# Nanobody mutations at the surface of the toxin RelE

The starting design was a 121-residue nanobody (VHH) set against a mostly helical face of the addiction module toxin RelE from the Microgenomates group. Every structure and binding effect described here was computed rather than measured.

Target: MFKYEFTSKSLKQLRKLDRNIQFKIINKLDEICSHEKLSANANIEHLTNFKIGEYRTRIGNYRIIFDLENDTLVILKVGHRKDVYK

Starting design: QVQLVESGGGLVQAGGSLRLSCAASGFSLKNRIFHWYRQAPGKEREWVAAIIVRFDITHYADSVKGRFTISRDNAKNTVYLQMNSLKPEDTAVYYCNVEIVPGGKGRPDYWGQGTQVTVSS

In silico complex, binder last:
């Protein structure tokens, strides 16, 4: 089973999003963490450019960028695809 | 078995206050999203407030912002709605609702039976 944690920066990003997007992000992370293996989750991509983070997943036009540290997803960025890579 | 039981409703004069409780059983509040909804006679159910429990992030409908406060007590496994400066327009049956995503899809959420709030002018 996996866990997730927000950094102070990524939590501030979460708080700025529309409430329905916040709900979708939290529910997506709960779903991802309910599986025994990260690879069992569709839409998780291992990023080849490590500047932004190790992994990405998406909800519509929104992105969640995270690193995996042991069994913990460390959420580095959340936001609209046009903003999250900046 | 998951259950939600609302309480704390009643008759109150305009300008008054009530605190509603939503006692949860069969699951922990931790890591859940709770909502309050209300439904007045002849109207569709209306969203009122929500809390993302883990981060204490709260949201309110414009019609209640500044007057209502959603909160929780994890030890009592209970979510609250403090309602101040009540108006006759707040008269409704109030429901609590929890979003549970147990590895499934869709909207498998749970509702309480509701508690009546009546605000007299």
């Amino acid at each position: 089973m996996f866990k997730y944690e927000f950094t102070s920066k990524s939590l501030k990003q979460l708080r700025k999003l529309d409430r329905n997007i916040q709900f979708k992000i939290i529910n997506k992370l709960d779903e991802i963490c309910s599986h025994e293996k990260l690879s069992a989750n569709a839409n998780i991509e291992h990023l080849t450019n490590f500047k932004i983070g190790e992994y990405r997943t998406r909800i519509g036009n929104y992105r969640i960028i995270f690193d995996l540290e042991n069994d913990t997803l460390v959420i580095l960025k959340v936001g609209h695809r046009k903003d999250v890579y900046k | 078995q998951v259950q939600l039981v609302e309480s704390g409703g009643g008759l109150v004069q305009a300008g008054g206050s009530l605190r509603l409780s939503c006692a949860a059983s069969g699951f922990s509040l931790k890591n859940r999203i709770f909502h309050w909804y209300r439904q007045a006679p002849g109207k569709e159910r209306e969203w009122v407030a929500a809390i993302i429990v883990r981060f204490d992030i709260t949201h309110y409908a414009d019609s209640v912002k500044g007057r209502f406060t959603i909160s929780r007590d994890n030890a009592k496994n209970t979510v609250y709605l403090q309602m101040n400066s009540l108006k006759p327009e707040d008269t409704a049956v109030y429901y609590c609702n929890v979003e549970i995503v147990p590895g499934g899809k869709g909207r498998p959420d749970y509702w309480g039976q509701g508690t009546q709030v009546t605000v007299s002018s």

Numbering runs sequentially along each chain, without an antibody scheme. The interface centred on target F23, surrounded by binder I33 and H35 from CDR1 and A50, I52 and H59 from CDR2. Binder F55 lay among target Y4, F6, L11 and I26, while binder W47 and I57 rested on target R19 and R15, respectively. Polar links joined binder R54 to target Y4 and E5, binder H59 to target Q22, and binder E99 in CDR3 to target N27.

All mutations were in the binder. Each variant was built from and compared with the best design so far, called the template, which changed only when a variant improved on it.

## I33V+A50T+H59R

Introduced into the binder, I33V+A50T+H59R gave a far lower predicted affinity. All three original residues touched target F23, and binder H59 also hydrogen-bonded to target Q22. The variant could not be placed reliably, so its contacts were unknown, but reshaping several sides of the pocket around that ring may have spoiled the fit.

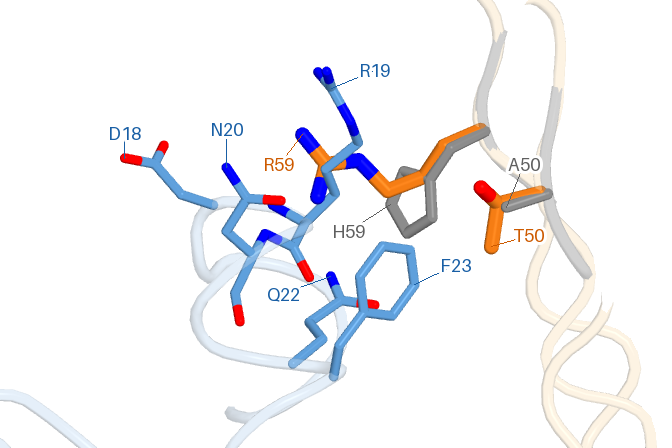
H59R and A50T overlaid on the template's pose near target R19, Q22 and F23, with old side chains gray, new ones orange and target residues blue. In every panel, a dashed line is a polar contact in that particular model; the text follows the consensus of the predictions, so the two can differ.

## I33L+R54H

I33L+R54H seemed to diminish predicted affinity sharply. Binder I33 had covered target F23 and I26, while binder R54 had hydrogen-bonded to the backbone of target Y4 and paired with target E5. Leucine branches differently from isoleucine, and histidine is shorter than arginine and mostly neutral. Either could have mattered, and no dependable pose emerged to distinguish them.

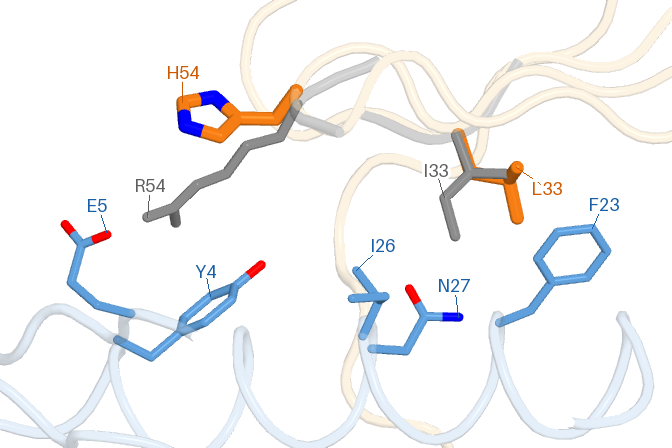
R54H and I33L on the template's pose, beside target Y4, E5, F23 and I26.

## H35I+F55L+H59Y

After H35I+F55L+H59Y, the binder showed a large predicted loss in affinity relative to the template. Both histidines had bordered target F23, and binder F55 had occupied the neighbouring hydrophobic patch. Disturbing both regions together may explain why the model found no settled placement.

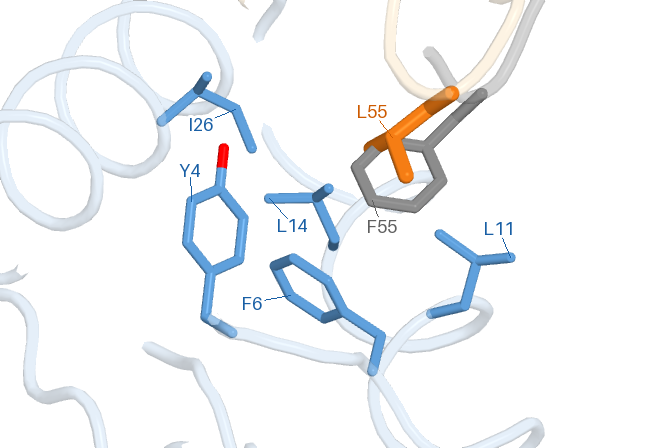
F55L among target Y4, F6, L11 and I26.

## I33F+R54L+I57K

With I33F+R54L+I57K, the binder was predicted to bind far less avidly. Its position was unresolved, leaving only chemical inferences. Leucine has no side-chain donor for the backbone of target Y4, lysine brought positive charge to a site beside target R15, and phenylalanine may have crowded target F23.

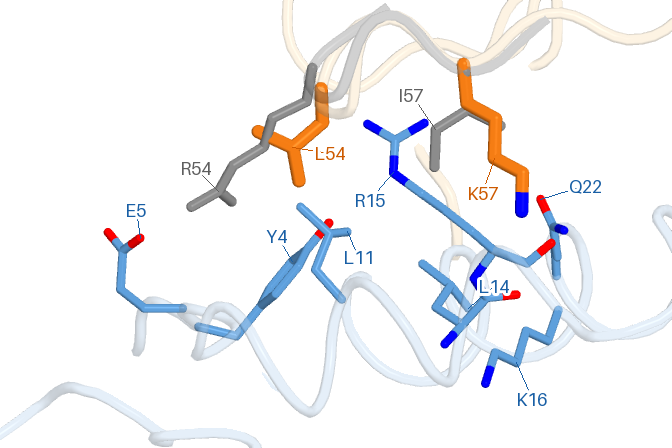
I57K and R54L on the template's pose, near target Y4, E5 and R15.

## I33F+R54H+V101L+G103R

I33F+R54H+V101L+G103R gave a severely compromised computed affinity. In the template, binder V101 only grazed target N27 and binder G103 made no lasting contact. The better-connected binder positions 33 and 54 were therefore likelier causes, although no trustworthy complex was available to check.

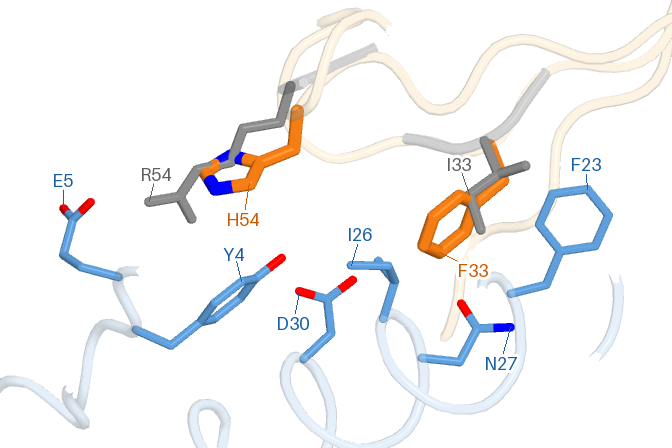
I33F and R54H on the template's pose, with target Y4, E5, F23 and I26.

## I33Y+I57L+G103N

I33Y+I57L+G103N appeared to weaken modelled binding greatly. Tyrosine may have been too bulky for the space that binder I33 occupied against target F23 and I26. However, the residue resting on target R15 changed too, and the new arrangement was uncertain.

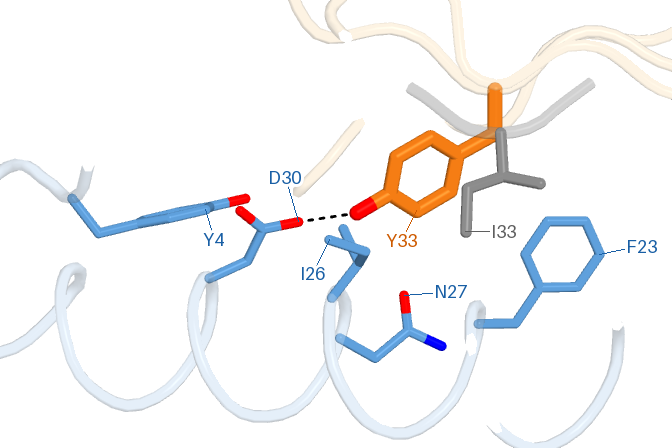
I33Y beside target F23, I26 and N27.

## I33V+I52L+E99H+V101I

After I33V+I52L+E99H+V101I, predicted affinity fell far below the template's. The two original isoleucines had jointly covered target F23 and I26, and binder E99 had hydrogen-bonded to target N27. Even conservative swaps can disturb close hydrophobic packing, but without a credible pose no single mutation could be blamed.

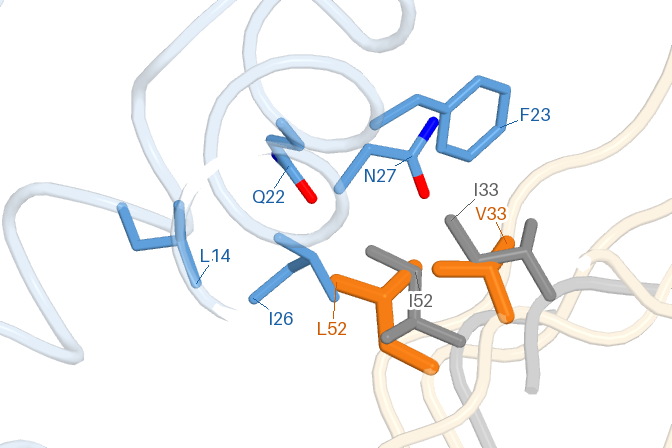
I52L and I33V near target Q22, F23 and I26.

## I52F+R54N+I57D+H59Y

With I52F+R54N+I57D+H59Y, the binder was expected to hold the target much more weakly. Much of the CDR2 surface changed, with larger rings at sites facing target F23 and a shorter side chain facing target Y4. Aspartate could in principle have paired with target R15, but no stable prediction of the complex supported that.

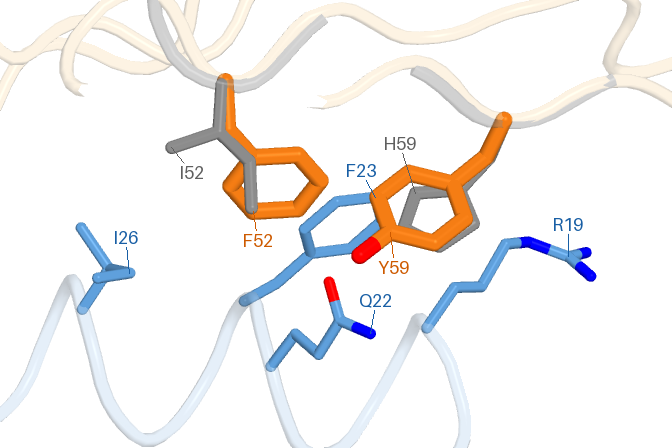
I52F and H59Y on the template's pose, around target R19, Q22, F23 and I26.

## F55W+E99D

Introduced together, F55W+E99D left predicted affinity about the same. Binder W55 kept the packing against target Y4, F6, L11 and I26 and the backbone hydrogen bond to target R15. Binder D99 still hydrogen-bonded to target N27 and now also lay against it. The hydrophobic patch apparently had room for a larger ring, but neither mutation was carried forward.

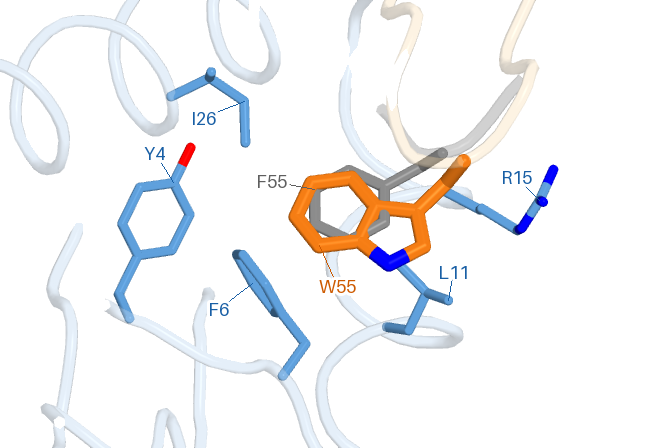
F55W with target Y4, F6, L11, R15 and I26.

## F55L+V101F+G103A

F55L+V101F+G103A seemed to reduce computed affinity. Binder L55 retained target F6 and L11 but lost target Y4 and I26, along with the backbone hydrogen bond to target R15. Binder F101 gained packing against target E31 and S34, while binder A103 stayed out of steady contact. The added CDR3 contacts probably did not make up for a less completely filled hydrophobic patch.

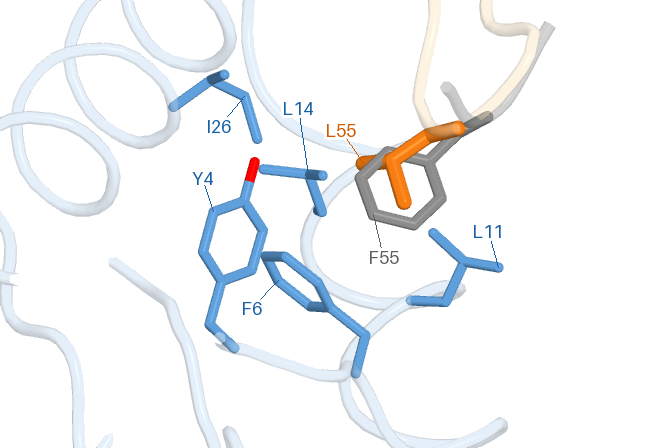
F55L beside target Y4, F6, L11 and I26.

## I33M+F55W

After I33M+F55W, the binder showed a steep drop in predicted affinity. No convincing pose remained. Because F55W had been tolerated alongside E99D, suspicion fell on the methionine, whose longer, flexible chain may have fitted target F23 and I26 less well than isoleucine did.

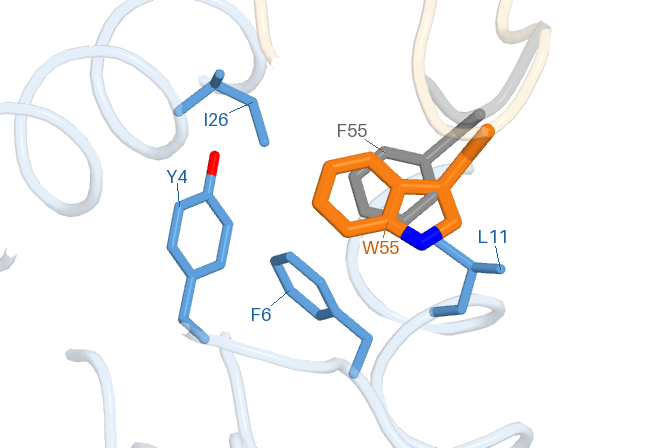
F55W among target Y4, F6, L11 and I26.

## A50T+R54L

With A50T+R54L, the binder was modelled as binding far less avidly. Threonine added bulk and a hydroxyl where a methyl group had met target F23. Leucine removed the charged tip that had reached the target strand at Y4 and E5. Both were plausible causes, and the variant's own contacts could not be established.

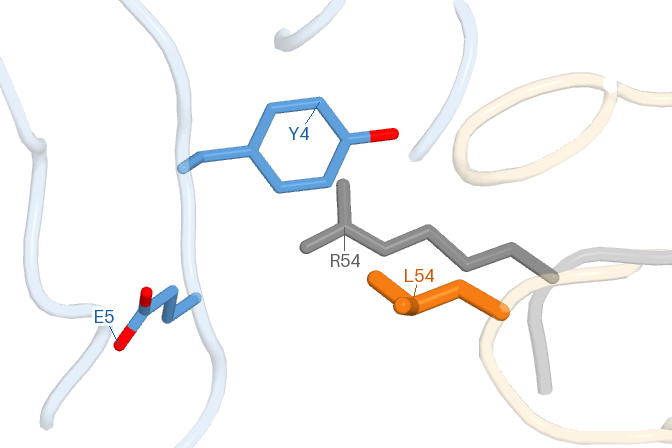
R54L next to target Y4 and E5.

## R54Y+V101N

R54Y+V101N gave a much poorer predicted affinity. Binder V101 had only brushed target N27, so the loss of binder R54 was the more likely reason. A rigid, neutral tyrosine may not reproduce arginine's approach to the backbone of target Y4, though the placement was too uncertain to show this.

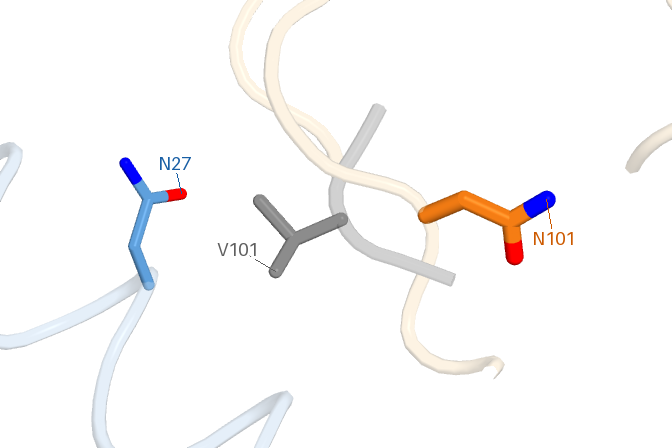
V101N next to target N27.

## I33V+V101T+G103R

I33V+V101T+G103R seemed to enhance predicted affinity, and the variant became the template. Binder V33 kept the contacts with target F23 and I26. Binder T101 lightly touched target N27, D30, E31 and S34, a polar stretch suited to a hydroxyl, and binder R103 just reached the target's H35.

Unmutated residues gained contacts too: binder R32 formed a salt bridge with target D30, and binder I52 met target Q22. The benefit may thus have come from a small resettling of the interface, with no one mutation identifiable as its source. The result also suggested that I33V had not by itself caused the earlier losses.

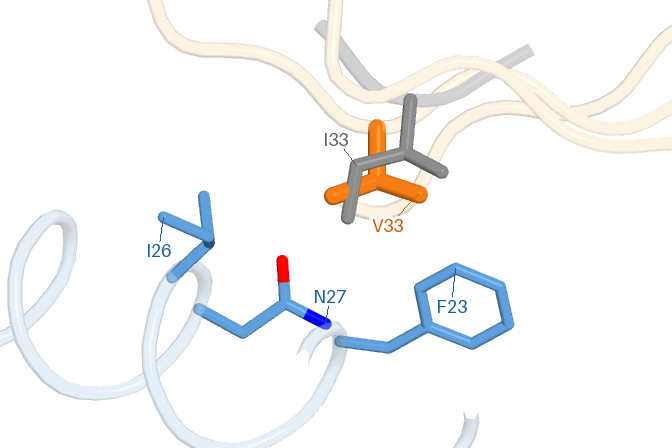
I33V against target F23, I26 and N27.

## A50I+F55I+I57L+R103K

After A50I+F55I+I57L+R103K, computed affinity was far below that of the new template. The variant had no well-defined pose. Isoleucine may have been too large in place of alanine beside target F23, yet too small to replace an aromatic ring spanning target Y4, F6, L11 and I26. The effects of the other two mutations could not be separated.

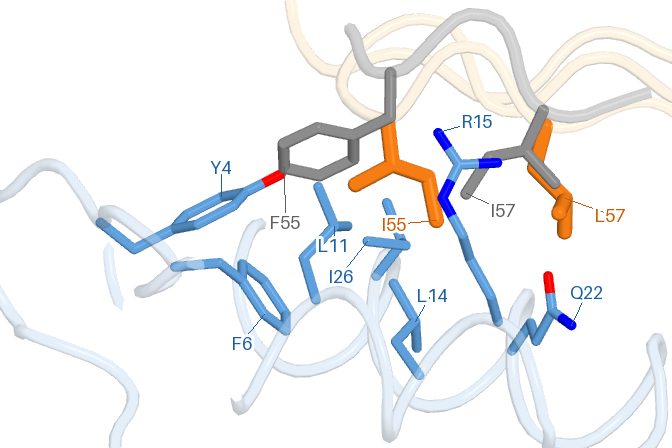
F55I and I57L on the template's pose, near target Y4, F6, L11 and R15.

## R32H+H59K

With R32H+H59K, the binder was predicted to bind much less tightly. Histidine was unlikely to preserve the salt bridge to target D30. Lysine replaced a ring that had touched target R19 and F23 and hydrogen-bonded to target Q22, and its charge may have been repelled by that arginine. Neither idea could be checked against a reliable structure.

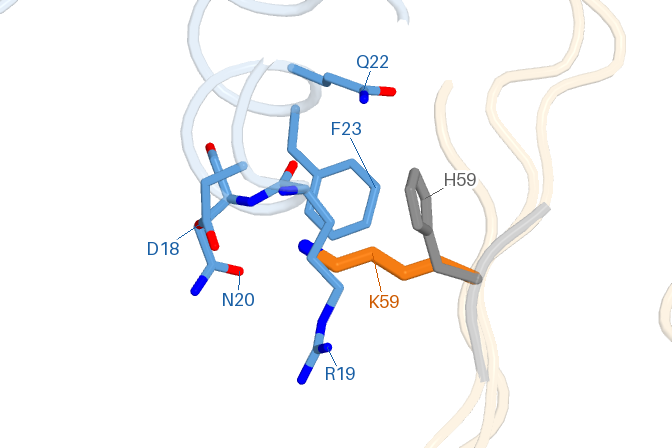
H59K on the template's pose, beside target R19, Q22 and F23.

## E99I+I100V+R107P+D109N

Introduced into CDR3, E99I+I100V+R107P+D109N gave an improved predicted affinity, and all four were carried forward. Binder I99 gave up the hydrogen bond to target N27 and only skimmed that residue and target D30. Binder V100 also grazed target D30, while binder P107 and N109 made no persistent contact.

These contacts did not explain the gain. Removing a negative charge near target D30 or stiffening the loop with proline might have helped, but neither was tested alone.

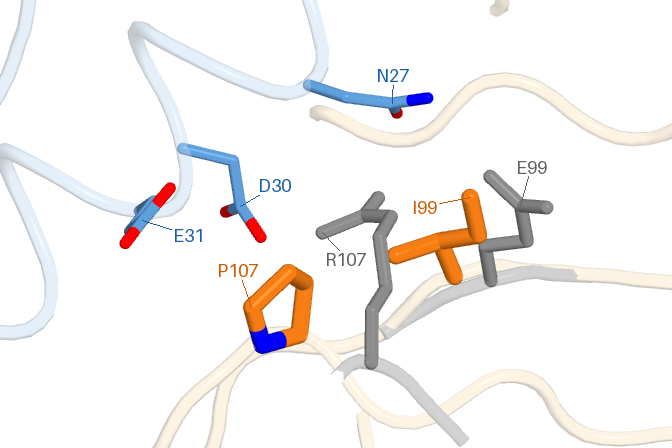
E99I and R107P with target N27, D30 and E31.

## R32K+R54K

R32K+R54K appeared to strengthen modelled binding, and both mutations were kept. Binder K32 preserved the salt bridge to target D30 and added packing against it. Binder K54 kept the hydrogen bond to the backbone of target Y4 and packed against that residue, but lost the salt bridge to target E5. That ion pair was apparently dispensable, and a long, positively charged donor reaching the strand backbone may have mattered more.

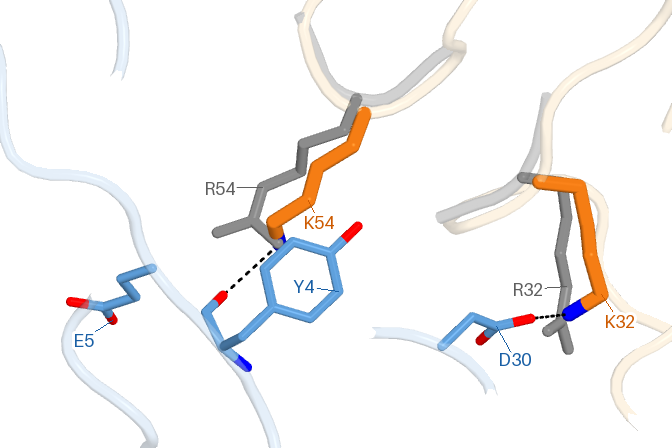
R54K and R32K with target Y4, E5 and D30.

## The final design

The best design carried R32K+I33V+R54K+E99I+I100V+V101T+G103R+R107P+D109N. It was predicted to bind far better than the starting design, and its interface was modelled with confidence.

Final sequence: QVQLVESGGGLVQAGGSLRLSCAASGFSLKNKVFHWYRQAPGKEREWVAAIIVKFDITHYADSVKGRFTISRDNAKNTVYLQMNSLKPEDTAVYYCNVIVTPRGKGPPNYWGQGTQVTVSS

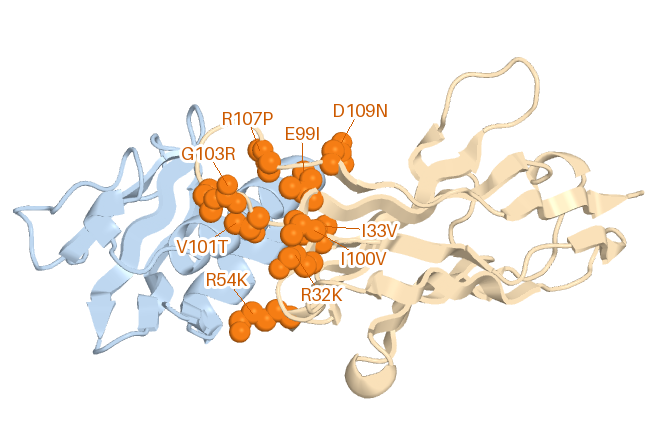
The whole final complex, with the target pale blue, the binder pale orange and side chains that differ from the start as orange spheres.

## What RelE wants from a binder

The predictions favored a close fit around target F23, supplied by binder V33, H35, A50, I52 and H59, with V33 and I52 also covering target I26. Binder position 33 accepted the β-branched valine or isoleucine. At binder position 55, phenylalanine or tryptophan spanned target Y4, F6, L11 and I26. Binder W47 and I57 remained against target R19 and R15, and binder H59 kept its hydrogen bond to target Q22.

Around this core, the predictions favored long, positive side chains at binder position 54, reaching the backbone of target Y4, and at binder position 32, pairing with target D30. Lysine at both did best. CDR3 was more permissive and held most of the retained mutations, with binder T101 finally resting on target E31.

The predictions argued against aromatics, leucine or methionine at binder position 33, larger residues at 50, mostly uncharged residues at 54, aliphatic residues at 55, and the replacements tried for binder H35, I52, I57 and H59. Every variant combined mutations, so these preferences are inferences from combinations, strongest where the pattern recurred.